User: What chemical problem does a binder face on this HIT domain-containing protein from Actinomycetes?

Target: MSLYYFGNCRTEEQRAEMERLDAAGICLFCPEVLRAHEKQQVLWETAHWMVTPNEFPYAGTRLHLLLIPKEHVTDLLDLSPAARADFWEVLGAVRERYGLSNYGLGSRNGDSRYTGGTIRHLHVHVLVGTGDEDTREEAEADEGAAPAAFTPVRMKFSSTPHRS

Starting 70-residue minibinder: DFFDFDFKFDGDGYELEIEFYDEPNTAHFVFFFAYEEDGELVVEVILIRYNLKTGEEETETKIFRKKLKQ

Co-folded model of the target and the binder:
Amino acid sequence: MSLYYFGNCRTEEQRAEMERLDAAGICLFCPEVLRAHEKQQVLWETAHWMVTPNEFPYAGTRLHLLLIPKEHVTDLLDLSPAARADFWEVLGAVRERYGLSNYGLGSRNGDSRYTGGTIRHLHVHVLVGTGDEDTREEAEADEGAAPAAFTPVRMKFSSTPHRS
Amino acid sequence: DFFDFDFKFDGDGYELEIEFYDEPNTAHFVFFFAYEEDGELVVEVILIRYNLKTGEEETETKIFRKKLKQ
């Protein structure tokens, strides 16, 4: 199985680069490669996971991180028992470091041809919005204050035939 | 519902949009699966609203299927 699904590449330059990486056996989300990546800094690691910011955050987020397992799998269900257990440790660390009392999680699982991903290495999205109900209610109750802009966290997935 | 959800098939593919607002002491999980089964494109979405203080959870599963041309 190739490391990338080329049908979801947006440009010929992207496709050529992914084909080159695939031929070289280089997965951008595997540990040695991700740790050296110019655009995807590893912020910290646990025994089985790496934490990196998403270069292109989803609409509605003030924080968008990727949790990337050190194992090369495409589905949460294919993780080793140790990596599955350690996921909760890395999530707990994110909560503590960023002081989160709320957050969203999302993952693409399965074949990139159908999930719309390009990189065939699991990555779990951590999503924090721009405000919560308490913040919105407090701001709206403060007479004379400008209304806080509350945008929902938006996740968009697609598999489009015009890209194949 | 605790998520706003918009799904449609588009030719041999699909478009899916999911929105949620933050809530105090709440984790929102979106597990997304898309695969082929018995000649069909299957899109399965599992949506979970989890209370971080009480451990209570609410789960909604949505499954969409379309036959692929042979």

Expert: The site offers exposed β-strand edges, whose backbones need hydrogen-bond partners, amid a mix of greasy and charged side chains. The binder's second strand pairs with target V153 to S159, and its third with target S101 to N109. All structures and binding outcomes here come from computational prediction, not measurement.

User: The first step changes the binder by E19K/P24F/F33M. What happens?

Expert: This is predicted to diminish binding, and no reliable pose emerges. Binder E19 forms a salt bridge with target R154, which lysine would probably repel. P24 only grazes the target and F33 rests on target N109, but the three changes cannot be separated.

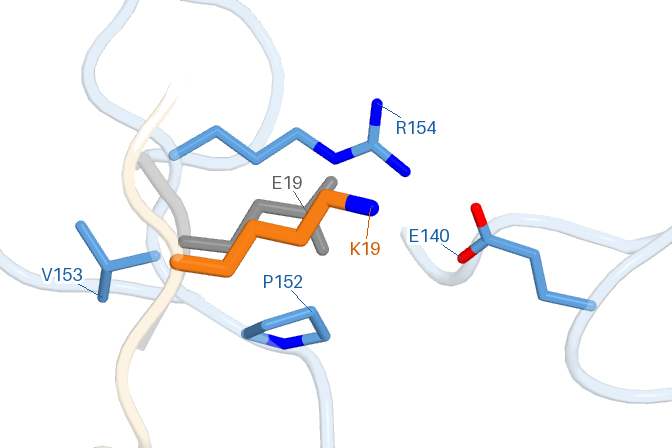
E19K near target P152 and R154, with the old side chain gray, the new one orange and target residues blue. Dashes in these pictures mark polar contacts in a single prediction; only those that persist from model to model count as bonds in the text.

User: What about L16V/E23K/F29M?

Expert: Computed binding goes up, and this becomes the parent sequence. Binder E23 hardly reaches the target, whereas K23 forms a salt bridge with target E133. V16, well suited to a strand, keeps leucine's contacts with target F157. M29 stays against target L105 but lacks phenylalanine's contact with W88. The new charge pair may help, though it is not isolated.

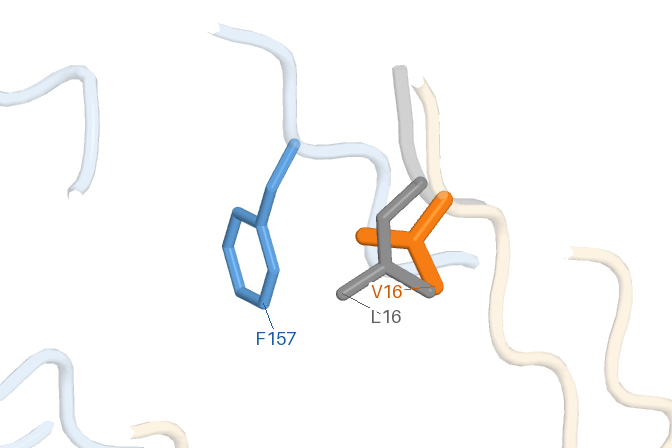
L16V beside target F157.

User: And D22A/K23E/K69E?

Expert: The set is predicted to be neutral, so the parent sequence stays. Binder A22 loses aspartate's hydrogen bonds to target N102, G129 and E133, E23 gives up the salt bridge, and position 69 leaves target R163. Apparently these contacts are dispensable, which weakens the case for K23.

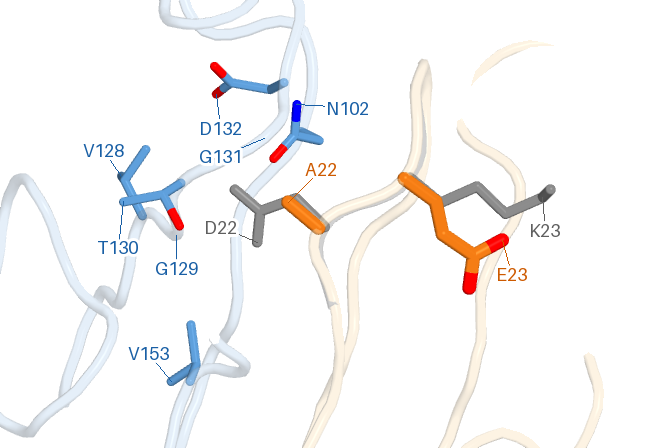
D22A/K23E near target N102, G129 and D132.

User: How does F32W/E36L fare?

Expert: It is expected to reduce affinity sharply. Binder F32 lies against target R108 and F157, with backbone bonds to S107 and N109. W32 bonds to L105 and S107 instead, and the pose shifts, perhaps to accommodate the larger ring. L36 also loses glutamate's hydrogen bond to target Y114.

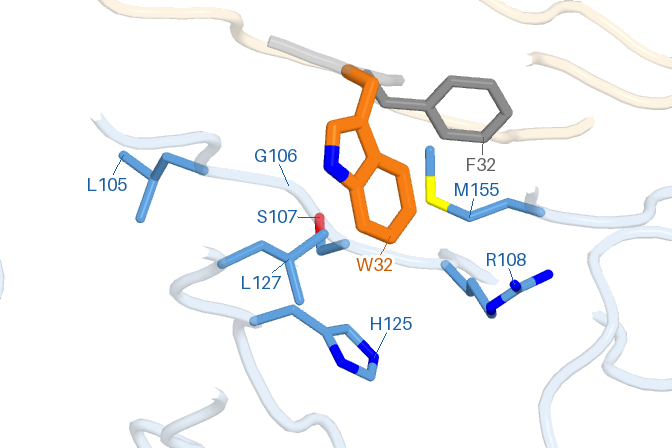
F32W near target L105, S107 and R108, with the old binder laid onto the new pose.

User: What does D10F/F33Y do?

Expert: It is predicted to boost binding and becomes the parent sequence. Binder position 10 has no stable target contact either way, and Y33 rests on target N109 as phenylalanine did. Elsewhere, binder E15 gains a salt bridge with target K156, while binder Y14 leaves target F157. The changed residues' own contacts do not explain the gain.

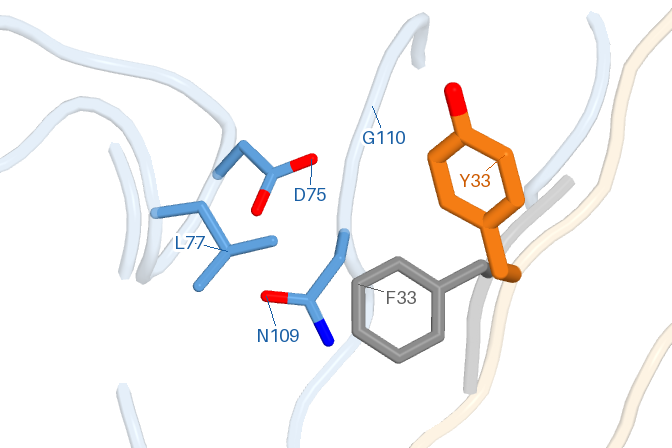
F33Y near target D75, L77 and N109.

User: Next is M29F/F32I.

Expert: Computed binding goes down steeply. Binder F29 touches target L105, as methionine does. I32 keeps its backbone pairing and contact with target F157, but loses the ring's contacts with R108 and T115. Either change could be responsible.

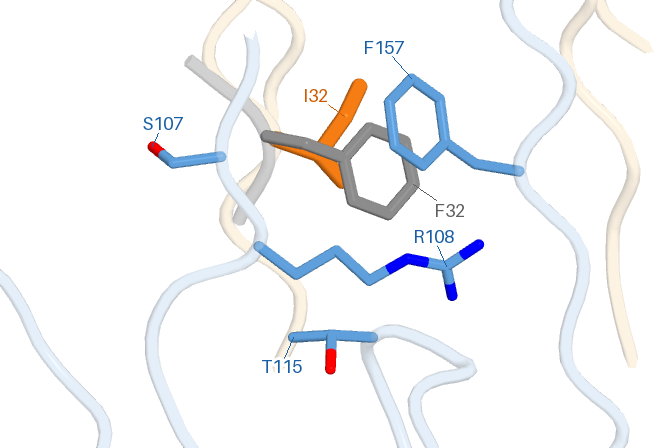
F32I among target S107, R108, T115 and F157.

User: And D22N/F32I?

Expert: This pair is predicted to be neutral and is not kept. Binder I32 again loses target R108 and T115, while N22 retains aspartate's contacts and adds a hydrogen bond to the backbone of target G131. Either asparagine offsets a cost of isoleucine, or M29F accounts for much of the previous loss.

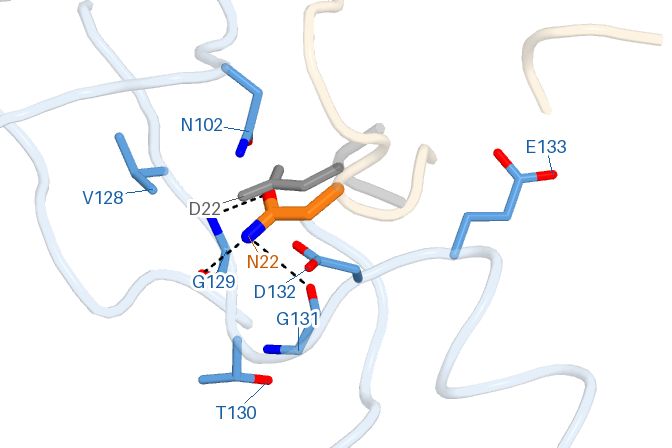
D22N near target N102, G129, G131 and E133.

User: What comes of Y14F/M29F/F32D?

Expert: It is predicted to impair binding. Without its hydroxyl, binder F14 loses the hydrogen bonds to the backbone of target Y114 and T115. D32 gains a salt bridge with target R108 but surrenders packing on T115 and F157, and F29 still meets target L105. The new charge pair seems insufficient to cover the losses.

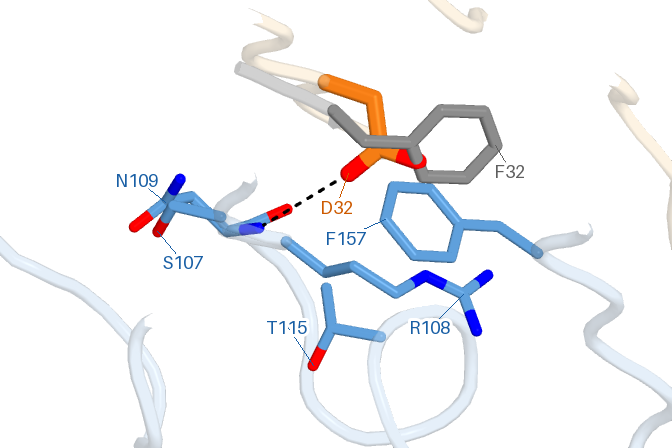
F32D near target R108, N109 and F157.

User: How about I18M/V30I/L52I?

Expert: These are predicted to be strongly deleterious. Binder M18 keeps its backbone bond to target M155, I30 still packs against that methionine, and I52 adds target R95 to its Y103 contact. Binder Y14 and Y21 lose some contacts, but little here explains so large a drop.

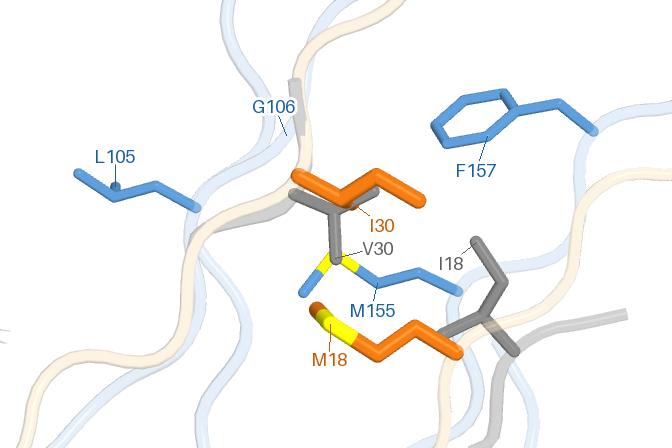
V30I and I18M near target L105, M155 and F157.

User: And H28Y/F32W/E36V?

Expert: Computed binding goes down a long way. Binder Y28 preserves the backbone pairing with target Y103 and L105. W32 stays in register this time, gaining packing on target S107 and M155 but losing T115, and V36 cannot hydrogen-bond to target Y114. Both tryptophan variants also remove E36, so bulk and the lost bond are equally plausible causes.

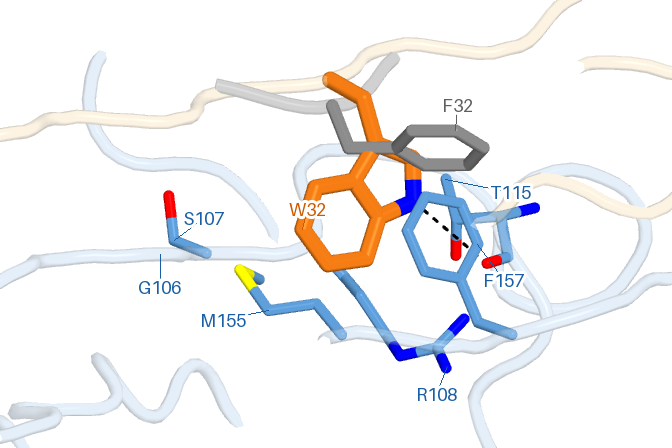
F32W near target S107, R108, M155 and F157.

User: What follows from G13M/F20I/A27I?

Expert: They are expected to reduce affinity greatly, leaving no trustworthy pose. In the parent sequence, F20 covers target G104 and V153, A27 sits against target Y103, and G13 only skims the target. Glycine leaves room for a ring that isoleucine may not replace, while the other changes could cause crowding.

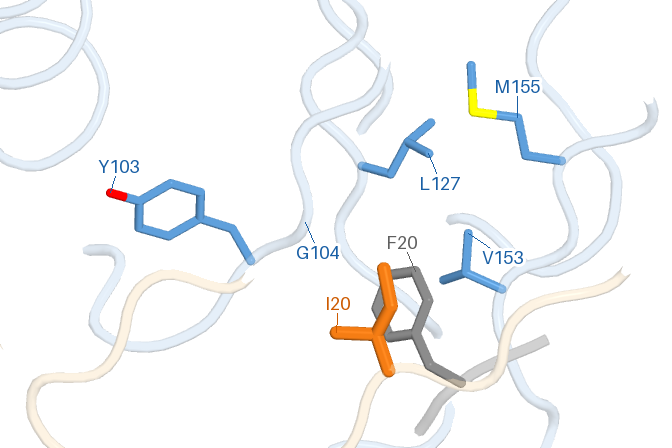
F20I near target G104, V153 and M155.

User: What of H28D/M29R?

Expert: The pair is predicted to diminish binding severely, and the binder cannot be placed with confidence. Its H28 pairs with the target backbone at Y103 and L105, and M29 lies against L105. Aspartate is a poor strand former, and arginine would put charge against a greasy surface; either might disrupt the pairing.

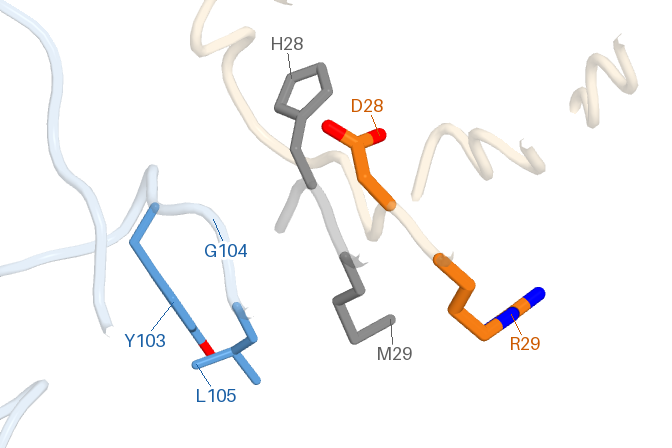
H28D/M29R beside target Y103, G104 and L105.

User: Then Y14F/A27F?

Expert: It is predicted to impair binding heavily, with no dependable pose. Binder F14 lacks the hydroxyl that bonds to target Y114 and T115, and F27 brings a ring where a methyl meets target Y103. An earlier Y14F variant holds its pose, so crowding at 27 is a reasonable suspicion.

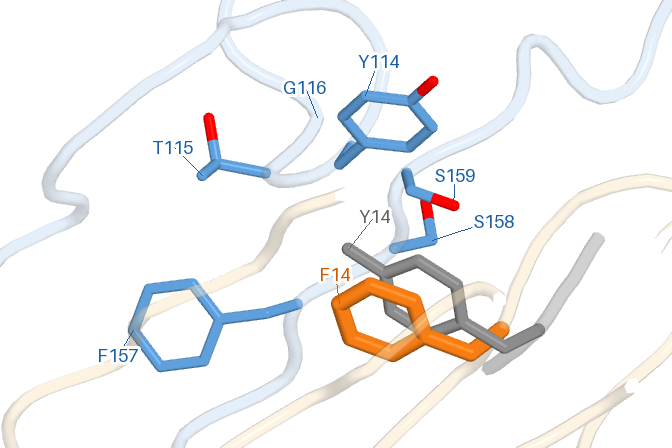
Y14F near target Y114, T115 and S159.

User: How does D22T/N25F turn out?

Expert: Computed binding goes down. Binder T22 hydrogen-bonds to target G131 instead of G129 and loses packing on N102, G129 and D132. F25 keeps its backbone bond to target S101 and adds packing there. Since the alanine variant loses much at 22 without a net cost, an awkward phenylalanine in this loop may contribute.

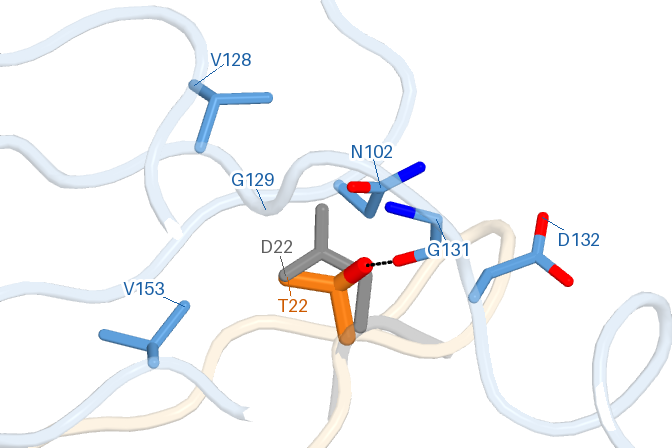
D22T near target N102, G129 and G131.

User: And Y14L/F20L?

Expert: This is predicted to be highly deleterious, and no convincing pose remains. The binder's Y14 engages target Y114, T115, S158 and S159, and its F20 covers target G104 and V153. Leucine keeps hydrophobicity but offers neither a flat ring nor a hydroxyl, possibly loosening both ends of the strand.

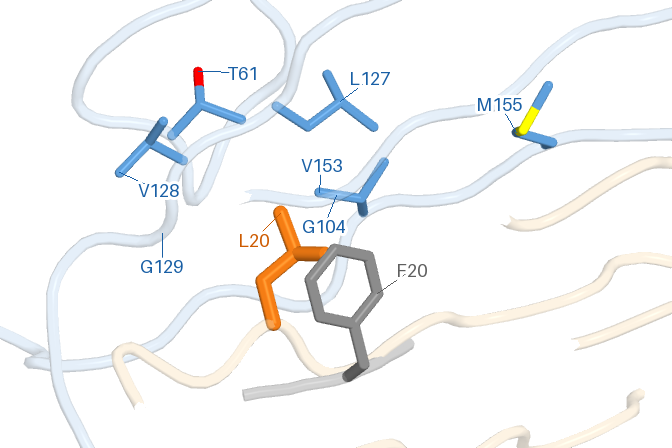
F20L near target G104, L127 and V153.

User: What about D22L/F31I/F32Y?

Expert: Computed binding goes down drastically, without a reliable pose. Binder L22 puts a greasy group where aspartate hydrogen-bonds to target G129, I31 replaces the ring against target L76, and Y32 adds a hydroxyl near target R108 and F157. Any of these might fit poorly.

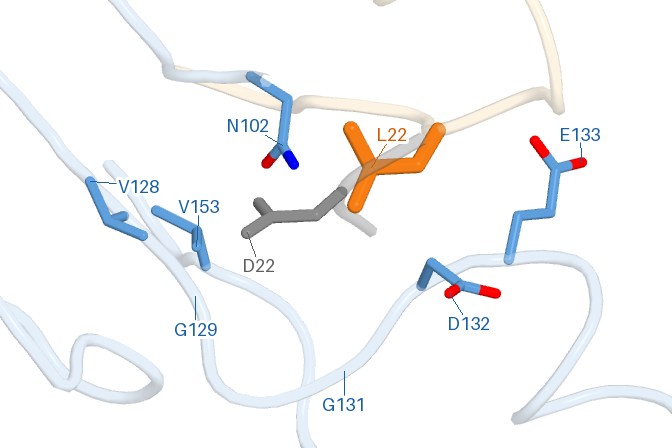
D22L near target N102, G129 and D132, with the variant laid onto the earlier design's pose.

User: Next comes F32R/Y33F/L52Y.

Expert: It is expected to reduce affinity substantially, and the pose is uncertain. Binder R32 would face target R108, suggesting repulsion. F33 restores the starting residue against target N109, while Y52 adds bulk where leucine meets target Y103.

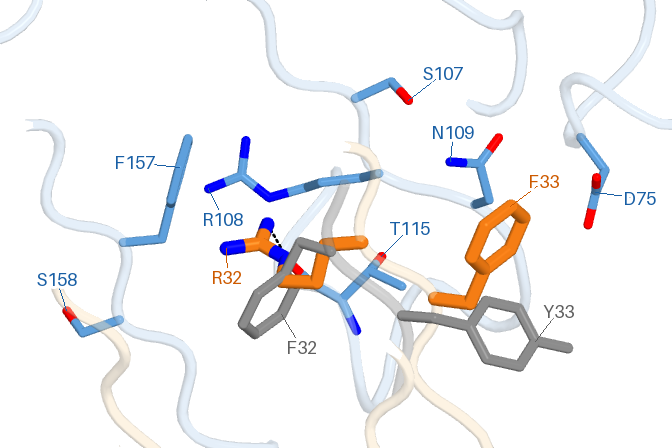
F32R/Y33F near target R108, N109 and F157.

User: And E17Q/L52Q?

Expert: The pair is predicted to diminish binding greatly, again without a credible pose. Binder Q17 lacks the charge for glutamate's salt bridge with target R154, and Q52 makes the contact with target Y103 polar. Both are plausible costs.

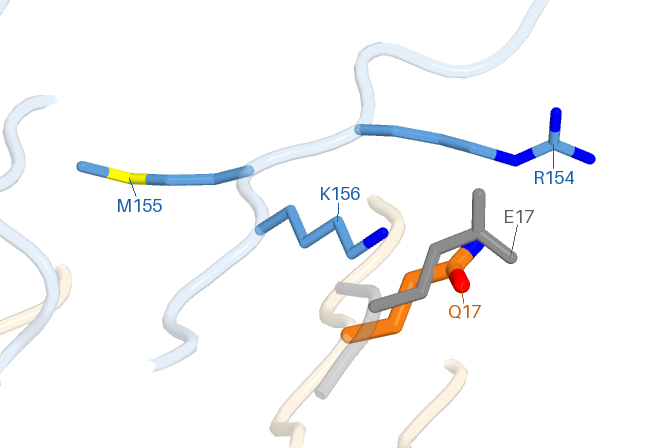
E17Q beside target R154, M155 and K156.

User: Which design comes out best overall?

Expert: The one carrying L16V/E23K/F29M and D10F/F33Y. It is predicted to bind far better than the start, with a confidently modelled interface, although that model lacks the salt bridge from binder K23.

Final sequence: DFFDFDFKFFGDGYEVEIEFYDKPNTAHMVFFYAYEEDGELVVEVILIRYNLKTGEEETETKIFRKKLKQ

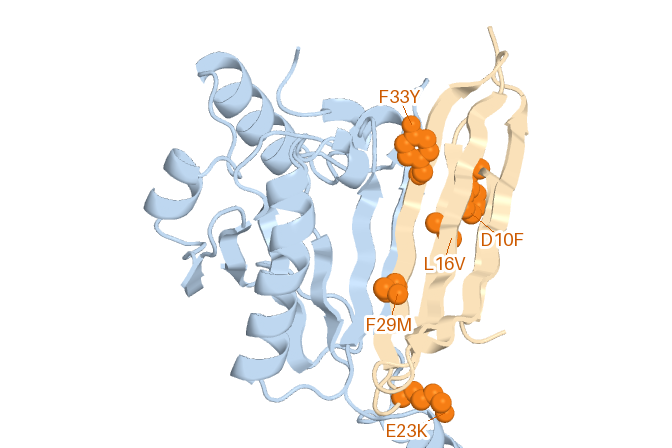
The final complex, with the target pale blue, the binder pale orange and side chains that differ from the start as orange spheres.

User: What does this target want from a binder?

Expert: The predictions favor two strands that pair with its exposed edges, though grouped changes make each preference an inference. Along one, they favor tyrosine at binder 14 for the backbone of target Y114 and T115, glutamates at 15, 17 and 19 for target K156 and R154, and phenylalanine at 20 over target G104 and V153.

Along the other, they favor alanine at binder 27, methionine at 29 against target L105, valine at 30 against target M155, and phenylalanine at 32 by target R108 and F157, although isoleucine passes alongside D22N. Binder Y33 on target N109, E36 on target Y114 and L52 on target Y103 complete the surface, while binder 22 appears to tolerate aspartate, asparagine or alanine.

They disfavor positive charge facing target R154 or R108, charge against target L105, extra bulk at binder 27 or 32, and loss of the rings at binder 14 and 20.